# Redesigning a nanobody against the ribonuclease VapC

Target, bacterial VapC: MYILDTNVISAVRRPDRAPQVAAWLRARNEAELFLSVITLGEIERGIRAQERINPVFAADLRAWVDRTVRLFSDRILPFGADDARIWGRLSQDIGNSGADLMIAATALAHDAVVVTGNEDDFRPTGARLENPFRA

Starting nanobody: QVQLQESGGGLVQPGGSLRLSCAASGFTDEDYRGSWVRQAPGKGLEVVSDILRIFPITYYADSVRGRFTISRDNAKNTLYLQMNSLKPEDTAVYYCAKGENKSGGGTYDYRGPGTQVTVSS

Predicted structure:
Amino acid sequence: MYILDTNVISAVRRPDRAPQVAAWLRARNEAELFLSVITLGEIERGIRAQERINPVFAADLRAWVDRTVRLFSDRILPFGADDARIWGRLSQDIGNSGADLMIAATALAHDAVVVTGNEDDFRPTGARLENPFRA
Amino acid sequence: QVQLQESGGGLVQPGGSLRLSCAASGFTDEDYRGSWVRQAPGKGLEVVSDILRIFPITYYADSVRGRFTISRDNAKNTLYLQMNSLKPEDTAVYYCAKGENKSGGGTYDYRGPGTQVTVSS
């Protein structure tokens, strides 16, 4: 079970610009790839930030996200009570409460690997990590 | 019952073009990774191109990169391979395949009977 972080999702929208990430994803069984529901929130926040600046681009991003959500529908992990309790512990122990800790909490709850280019953000959580940008 | 059927093969001169089609029945094309695999006479299977189910990620063998384009049409439940600037070395039986390429050896969950492509002057 692999949980894809937001930076991996962003990279694969343009896979020609991230060939190492594309190769990593191609080498996996797509049935083992999951998203955190928190990642959907992060993407929505990014779309909202772009709507005033570049509305055509924001519309394109939304269309891409809508298709991606549909295709992932059975592999989008909710943030439930177990996740919330783990996140509360991580937040206190590490001293922050950002979205990365919520994603890490979900990974710990499922004994999953977090797939990210930002290993330093996740290393304090104790979650298992893979970085497809380093290939 | 799952079935794959290739079409669009034939005889073409070097530099010509062909478009291969793979009609799927018994499942939705989006349910599986789509692949084109070829076998030249007396040779093993070569993965020519594939396209992931979820992400817009395509692969092309080095021998076909820039000449071939994989695509899918979900409304028609069909996988395509557009082959341009064809060379004699492209002569092979082309198979449509669906599912995972287990261990990278060209083994798939489903494969069609194939369509012959012959590039000769």

The site combined a hydrophobic patch on the target (Val12, Leu25, Leu71, Phe72) with charged neighbours (Arg26, Glu30, Asp74, Arg75). The binder approached it mainly through CDR2, its second recognition loop.

All structures and outcomes here are computed predictions, untested by experiment. Numbering runs sequentially along each chain, without an antibody scheme. Changed residues always belong to the binder, and their contact partners to the target.

## Trial 1: Asp50→Trp, Leu52→Lys

Asp50 formed a salt bridge with target Arg26, while Leu52 rested against Leu25, Arg26 and Glu30. With these changes engineered in, the target was predicted to find the binder a far looser partner. No reliable binding arrangement emerged. Losing the salt bridge and placing a positive charge near Arg26 may both have hurt.

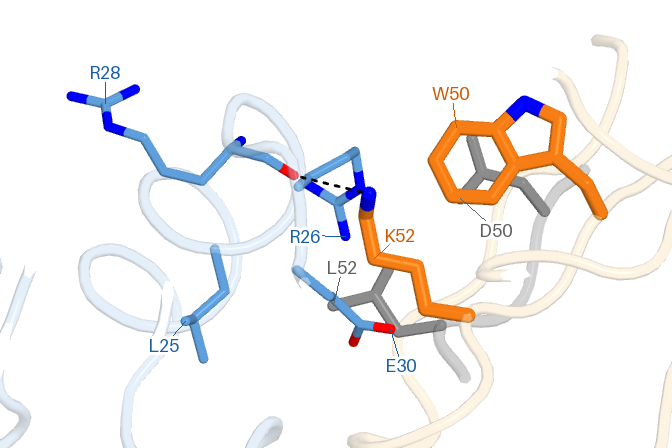
Asp50→Trp and Leu52→Lys near target Leu25, Arg26 and Glu30, with old side chains gray, new ones orange and target residues blue. Only one of the repeated predictions is pictured each time, with dashes for its possible hydrogen bonds; the text goes by what most predictions agree on, which may be fewer bonds.

## Trial 2: Phe55→Leu, Pro56→Gly, Glu100→Tyr

Phe55 nestled among target Leu4, Ile9, Val12, Leu25 and Phe72; Pro56 touched Pro15, and Glu100 touched Asn29. With these swapped in, the binder ended up weaker in the prediction. Leu55 reached only Val12, Leu25 and Phe72, and the other two made no lasting contact. Reduced hydrophobic coverage combined with a more flexible loop could explain this.

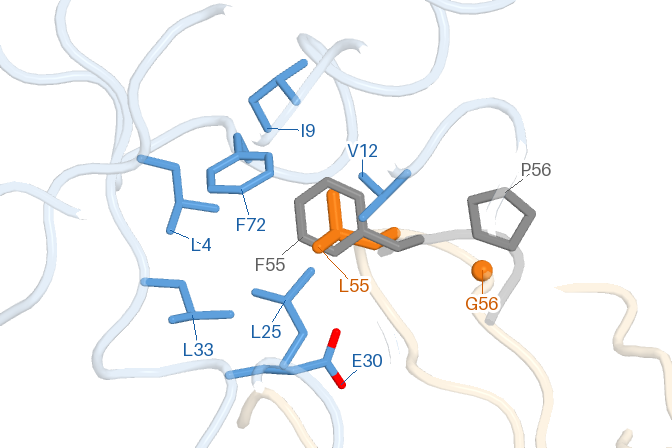
Phe55→Leu and Pro56→Gly near target Val12, Leu25 and Phe72.

## Trial 3: Ile54→Arg, Glu100→Tyr

Ile54 lay against target Glu30, Leu71 and Phe72, its backbone hydrogen-bonding to Glu30 and Arg67; Glu100 touched Asn29. The predicted binding call was a gain, making this the best design so far.

Arg54 still touched Leu71 and Phe72 and added hydrogen bonds to the backbones of Glu30 and Leu71, despite nearby target Arg75. Arginine's long stem and polar tip plausibly suited this edge of the hydrophobic patch. Tyr100 made no consistent contact, though its contribution could not be separated.

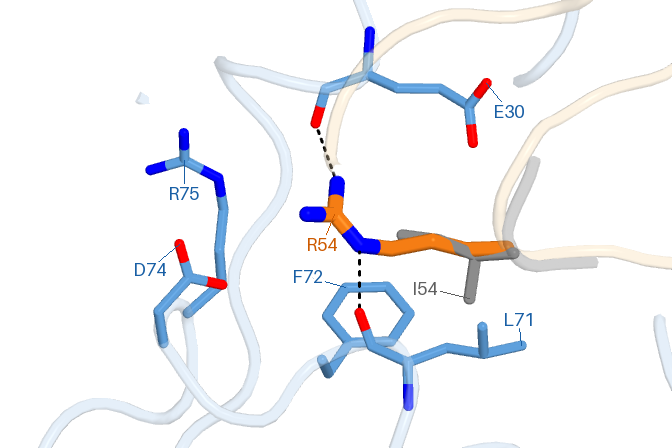
Ile54→Arg near target Glu30, Leu71 and Phe72.

## Trial 4: Arg54→Tyr, Tyr59→Ser

Arg54 hydrogen-bonded to the target backbone, and Tyr59 leaned on target Arg26. After these changes, the binder was expected to bind far more loosely. Tyr54 hydrogen-bonded to Arg75 instead of the target backbone, and Ser59 only grazed Arg26. Either loss could have mattered.

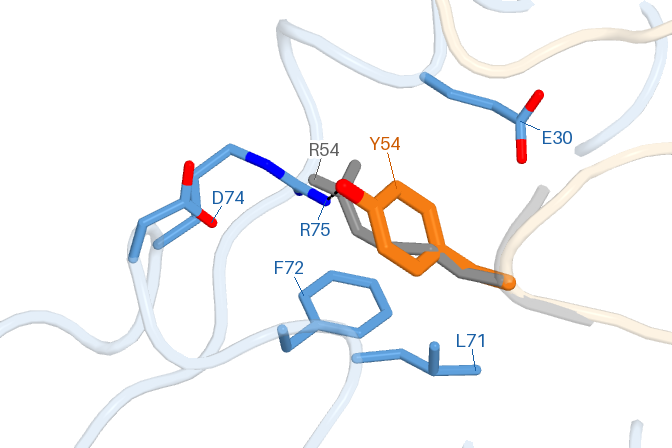
Arg54→Tyr near target Glu30, Leu71 and Arg75.

## Trial 5: Arg54→Ala, Phe55→Leu

Arg54 bonded to the backbones of target Glu30 and Leu71, while Phe55 covered the hydrophobic patch. Once these changes were introduced, the modelled binder became weaker. Ala54 still touched Leu71 and Phe72, and Leu55 reached only Leu25 and Phe72. Alanine's inability to form side-chain hydrogen bonds probably contributed.

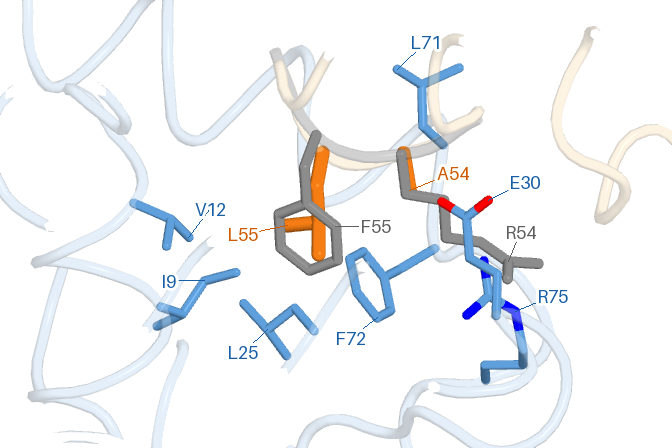
Arg54→Ala and Phe55→Leu near target Leu25, Leu71 and Phe72.

## Trial 6: Asp31→Glu, Leu52→Asp

Asp31, in CDR1, touched target Ala31 and paired with Arg75; Leu52 contacted Leu25, Arg26 and Glu30. With these built in, the target was expected to find a much looser partner. The binder docked differently, with Asp52 salt-bridging to target Arg45 and Glu31 disengaged. A carboxylate may have been unwelcome between nonpolar Leu25 and acidic Glu30.

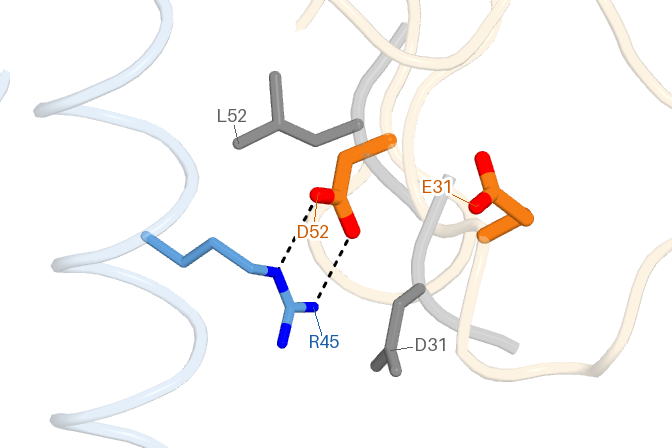
Asp31→Glu and Leu52→Asp with target Arg45, the old binder overlaid on the new pose.

## Trial 7: Glu30→Asp, Arg33→Pro, Arg54→Ala

The binder's own Glu30 had no regular partner. Arg33 hydrogen-bonded to the target backbone at Arg26 and Arg28, as Arg54 did at Glu30 and Leu71. The computed call was a large loss. The binder could not be placed reliably, perhaps because both sets of side-chain hydrogen bonds were removed together.

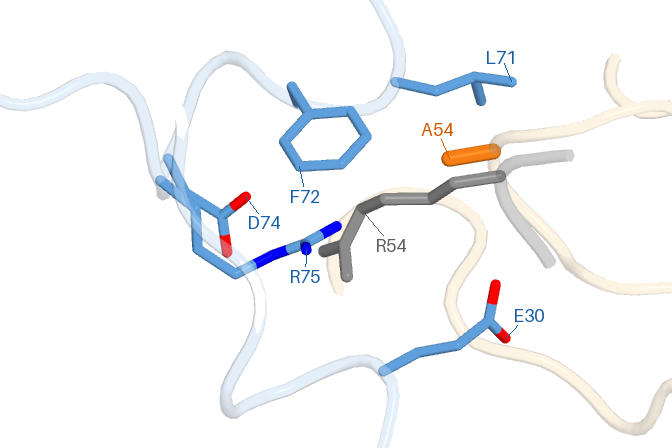
Arg54→Ala near target Glu30, Leu71 and Phe72.

## Trial 8: Asp31→Phe, Arg54→Ala, Phe55→Leu

Asp31 paired with target Arg75, Arg54 bonded to the target backbone, and Phe55 sat in the hydrophobic patch. After these changes, looser binding was predicted. Phe31 found no stable partner, while Ala54 and Leu55 repeated their reduced contacts from trial 5, suggesting a similar cause.

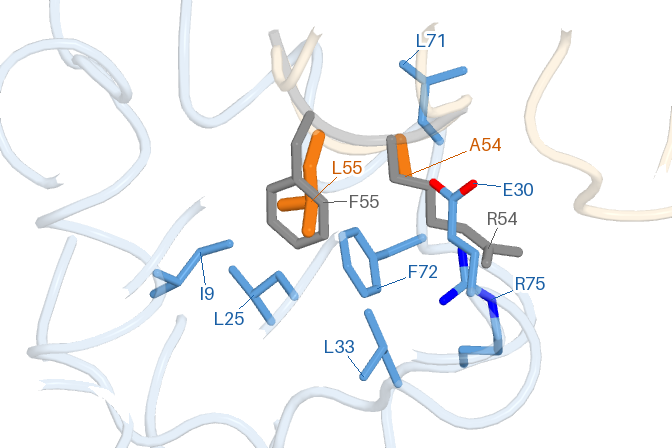
Arg54→Ala and Phe55→Leu near target Leu25, Glu30 and Phe72.

## Trial 9: Asp50→Tyr, Leu52→Gln, Arg53→Lys

Asp50 paired with target Arg26, Leu52 touched Leu25, Arg26 and Glu30, and Arg53's backbone bonded to Glu30. Once these went in, the binder became far weaker in the prediction. No convincing complex formed. As in trial 1, losing the salt bridge and neighbouring leucine was a plausible cause.

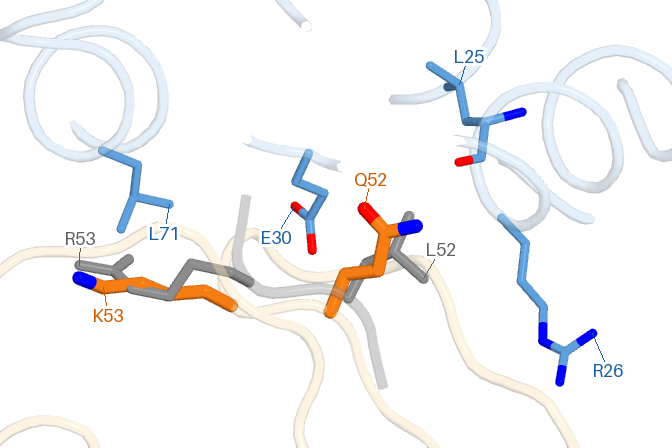
Leu52→Gln and Arg53→Lys near target Arg26 and Glu30, overlaid on the earlier pose.

## Trial 10: Arg53→Val, Arg54→Ser, Lys102→Ser

Both arginines used their backbones to bond to target Glu30, and Arg54 also engaged Leu71 and Phe72; Lys102 had no persistent contact. With these engineered in, the target faced a far looser predicted partner. Placement was uncertain, so contacts could not explain the result.

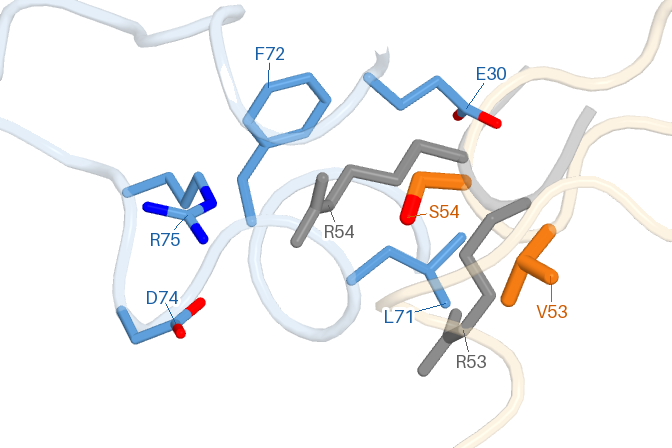
Arg53→Val and Arg54→Ser near target Glu30 and Leu71, overlaid on the earlier pose.

## Trial 11: Asp31→Asn, Arg53→Tyr, Phe55→Leu

Asp31 paired with target Arg75 but lay near acidic Asp74. Arg53's backbone bonded to Glu30, and Phe55 covered the hydrophobic patch. With these swapped in, the binder ended up stronger in the prediction and became the best design so far.

Tyr53 kept the backbone bond and added contact with target Leu71. Asn31 had no regular partner, Leu55 touched only Leu25 and Phe72, and binder Arg54 now formed a salt bridge with Asp74. The new packing and less crowding of like charges may have helped. Leu55, previously seen in losing designs, may simply have been tolerated.

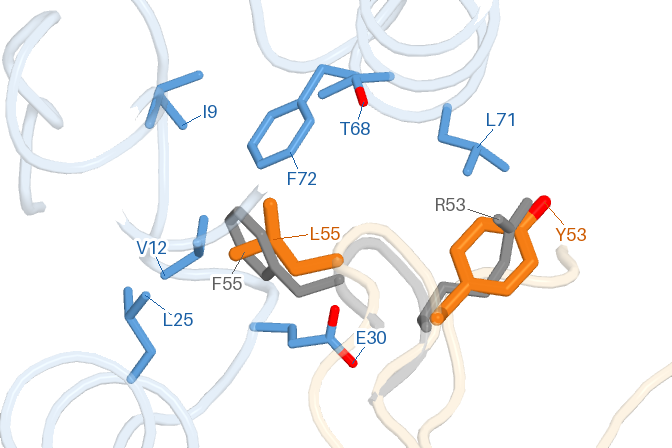
Arg53→Tyr and Phe55→Leu near target Leu25, Leu71 and Phe72.

## Trial 12: Tyr53→Trp, Arg54→Lys

Tyr53 touched target Leu71, while Arg54 lay against Leu71 and Phe72 and paired with Asp74. The predicted call was a large loss. Both new residues kept their backbone bonds to Glu30, but that packing and the salt bridge disappeared. Keeping an aromatic ring and a positive charge was apparently insufficient without the matching shapes.

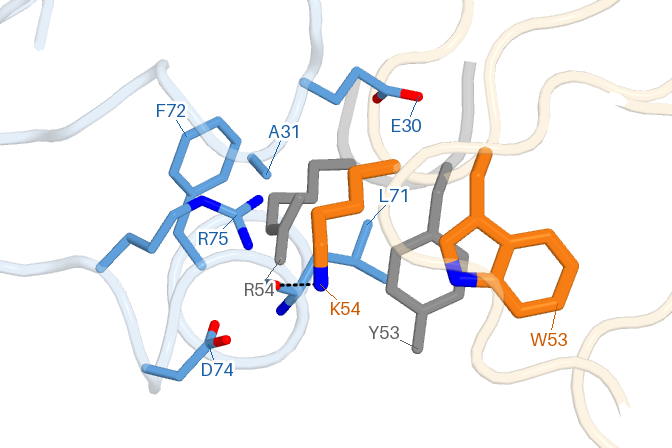
Tyr53→Trp and Arg54→Lys near target Leu71, Phe72 and Asp74.

## Trial 13: Asp50→Tyr, Tyr53→Lys, Tyr100→Asp

Asp50 paired with target Arg26, and Tyr53 touched Leu71. Tyr100, in CDR3, by now bonded to Ala27's backbone and rested on Arg28. After these changes, much looser binding was expected. No dependable arrangement appeared, possibly because three separate contact points were disturbed.

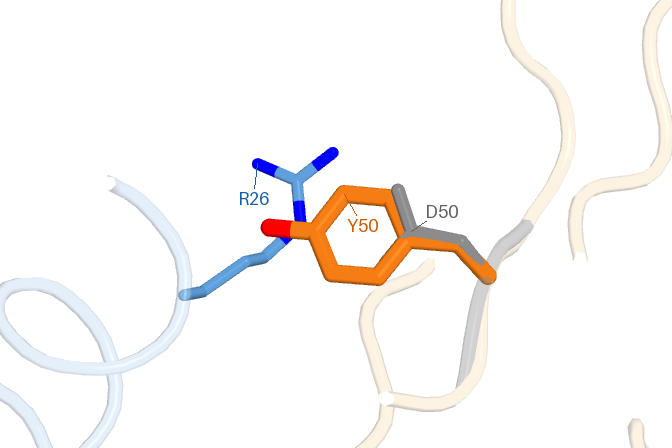
Asp50→Tyr near target Arg26, overlaid on the earlier pose.

## Trial 14: Glu30→Asp, Leu52→Met, Arg54→Asn

Binder Glu30 lacked a stable contact, Leu52 touched target Arg26 and Glu30, and Arg54 engaged Leu71, Phe72 and Asp74. Once these were introduced, the modelled binder became far weaker. It shifted on the target, and Met52 added contact with Leu25. The shorter Asn54 bonded to Arg75 but lost Leu71 and Asp74, which may have outweighed that addition.

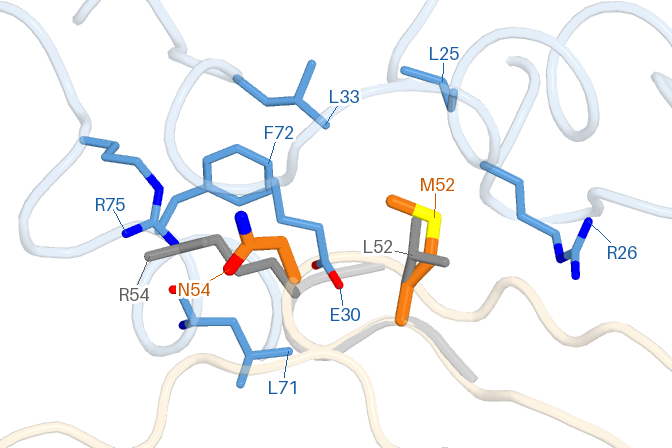
Leu52→Met and Arg54→Asn near target Leu25, Phe72 and Arg75.

## Trial 15: Leu52→Phe, Arg54→Trp, Tyr100→Glu

Leu52 touched target Arg26 and Glu30, Arg54 paired with Asp74, and Tyr100 contacted Ala27 and Arg28. With these built in, the target was predicted to find a much looser partner. The complex could not be modelled confidently, so crowding by the two rings remained only a guess.

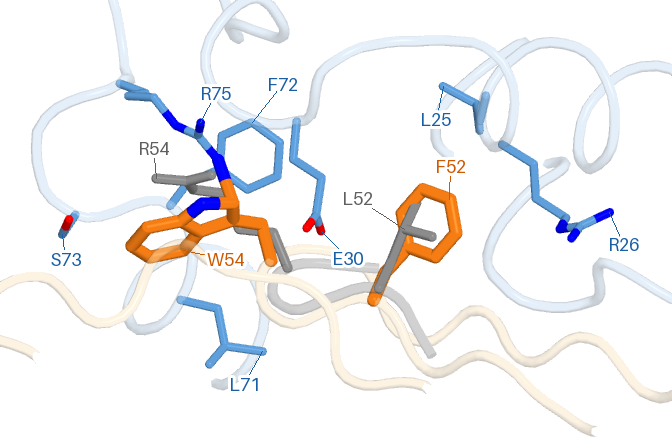
Leu52→Phe and Arg54→Trp near target Arg26 and Leu71, overlaid on the earlier pose.

## Trial 16: Asn31→Phe, Gly34→Met, Arg54→Ala

Asn31 and Gly34 had no regular partners, whereas Arg54 bonded to target Leu71's backbone and Asp74. With these swapped in, the computed binder ended up weaker. Phe31 gained contacts with Ala31 and Arg75, and Met34 gained none. That packing probably failed to repay the loss of arginine's two polar interactions.

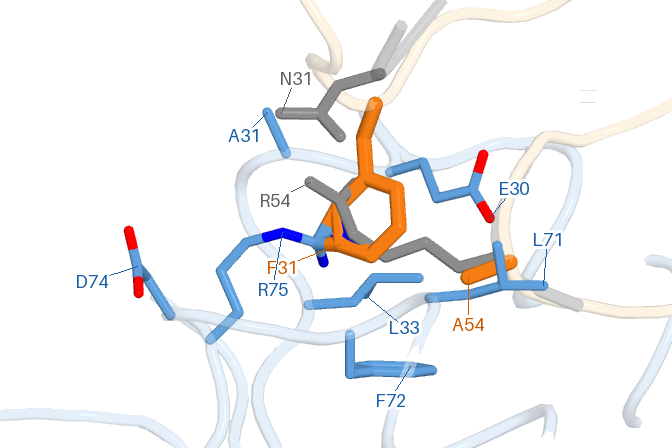
Asn31→Phe and Arg54→Ala near target Ala31, Asp74 and Arg75.

## Trial 17: Pro56→Ile, Tyr59→Glu

Pro56 brushed target Val12, Pro15 and Trp64, while Tyr59 leaned on Arg26. The predicted call was a large loss. No trustworthy placement emerged. Although glutamate can pair with arginine, it may have been a poor substitute for the ring, or removing proline may have reshaped the loop.

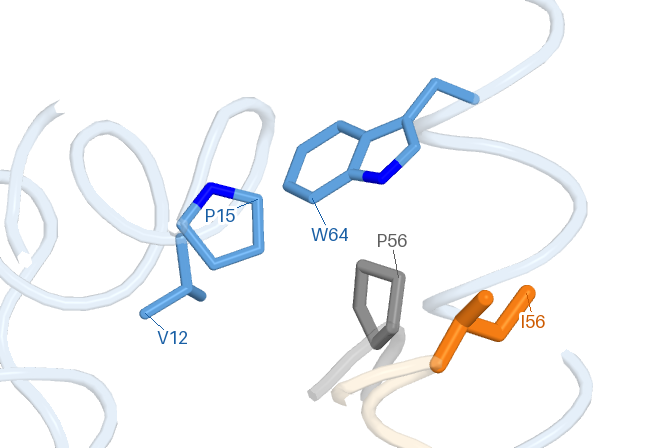
Pro56→Ile near target Val12, Pro15 and Trp64, overlaid on the earlier pose.

## The resulting design

The overall best came from trial 11 and carried Asp31→Asn, Arg53→Tyr, Ile54→Arg, Phe55→Leu and Glu100→Tyr. It was predicted to bind better than the starting nanobody, with moderate confidence in its interface.

Final sequence: QVQLQESGGGLVQPGGSLRLSCAASGFTDENYRGSWVRQAPGKGLEVVSDILYRLPITYYADSVRGRFTISRDNAKNTLYLQMNSLKPEDTAVYYCAKGYNKSGGGTYDYRGPGTQVTVSS

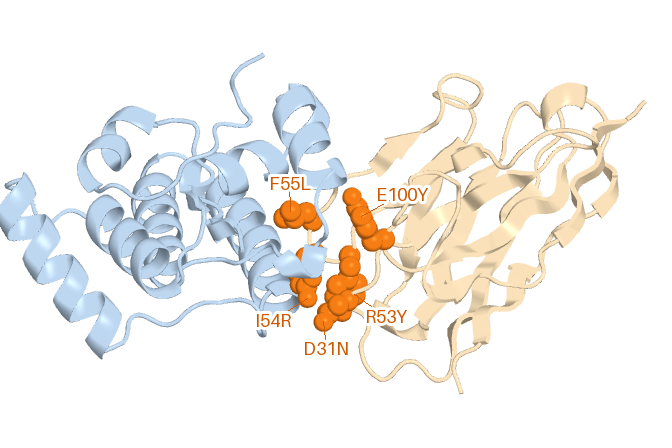
The final complex, with the target pale blue, the binder pale orange and changed side chains as orange spheres.

## What this target wants

Every trial combined changes, so preferences at single positions remain inferences.

Around target Arg26, the predictions favored keeping binder Asp50 for its salt bridge, Arg33 for hydrogen bonds to the target backbone, and Leu52 and Tyr59 for packing. Nearby, binder Tyr100 supplied a ring and a hydrogen bond.

Along the hydrophobic patch, they favored nonpolar side chains at binder positions 55 and 57, Tyr53 against target Leu71, and Arg54, which combined packing, hydrogen bonding and a salt bridge to target Asp74. The backbone at binder positions 53 and 54 held target Glu30.

The predictions disfavored designs that put aromatic bulk at binder position 50, introduced proline at 33, returned an acid to 100, or replaced Leu52, Pro56 or Tyr59. Every design that gave up Arg54, even for lysine, was predicted to bind more weakly.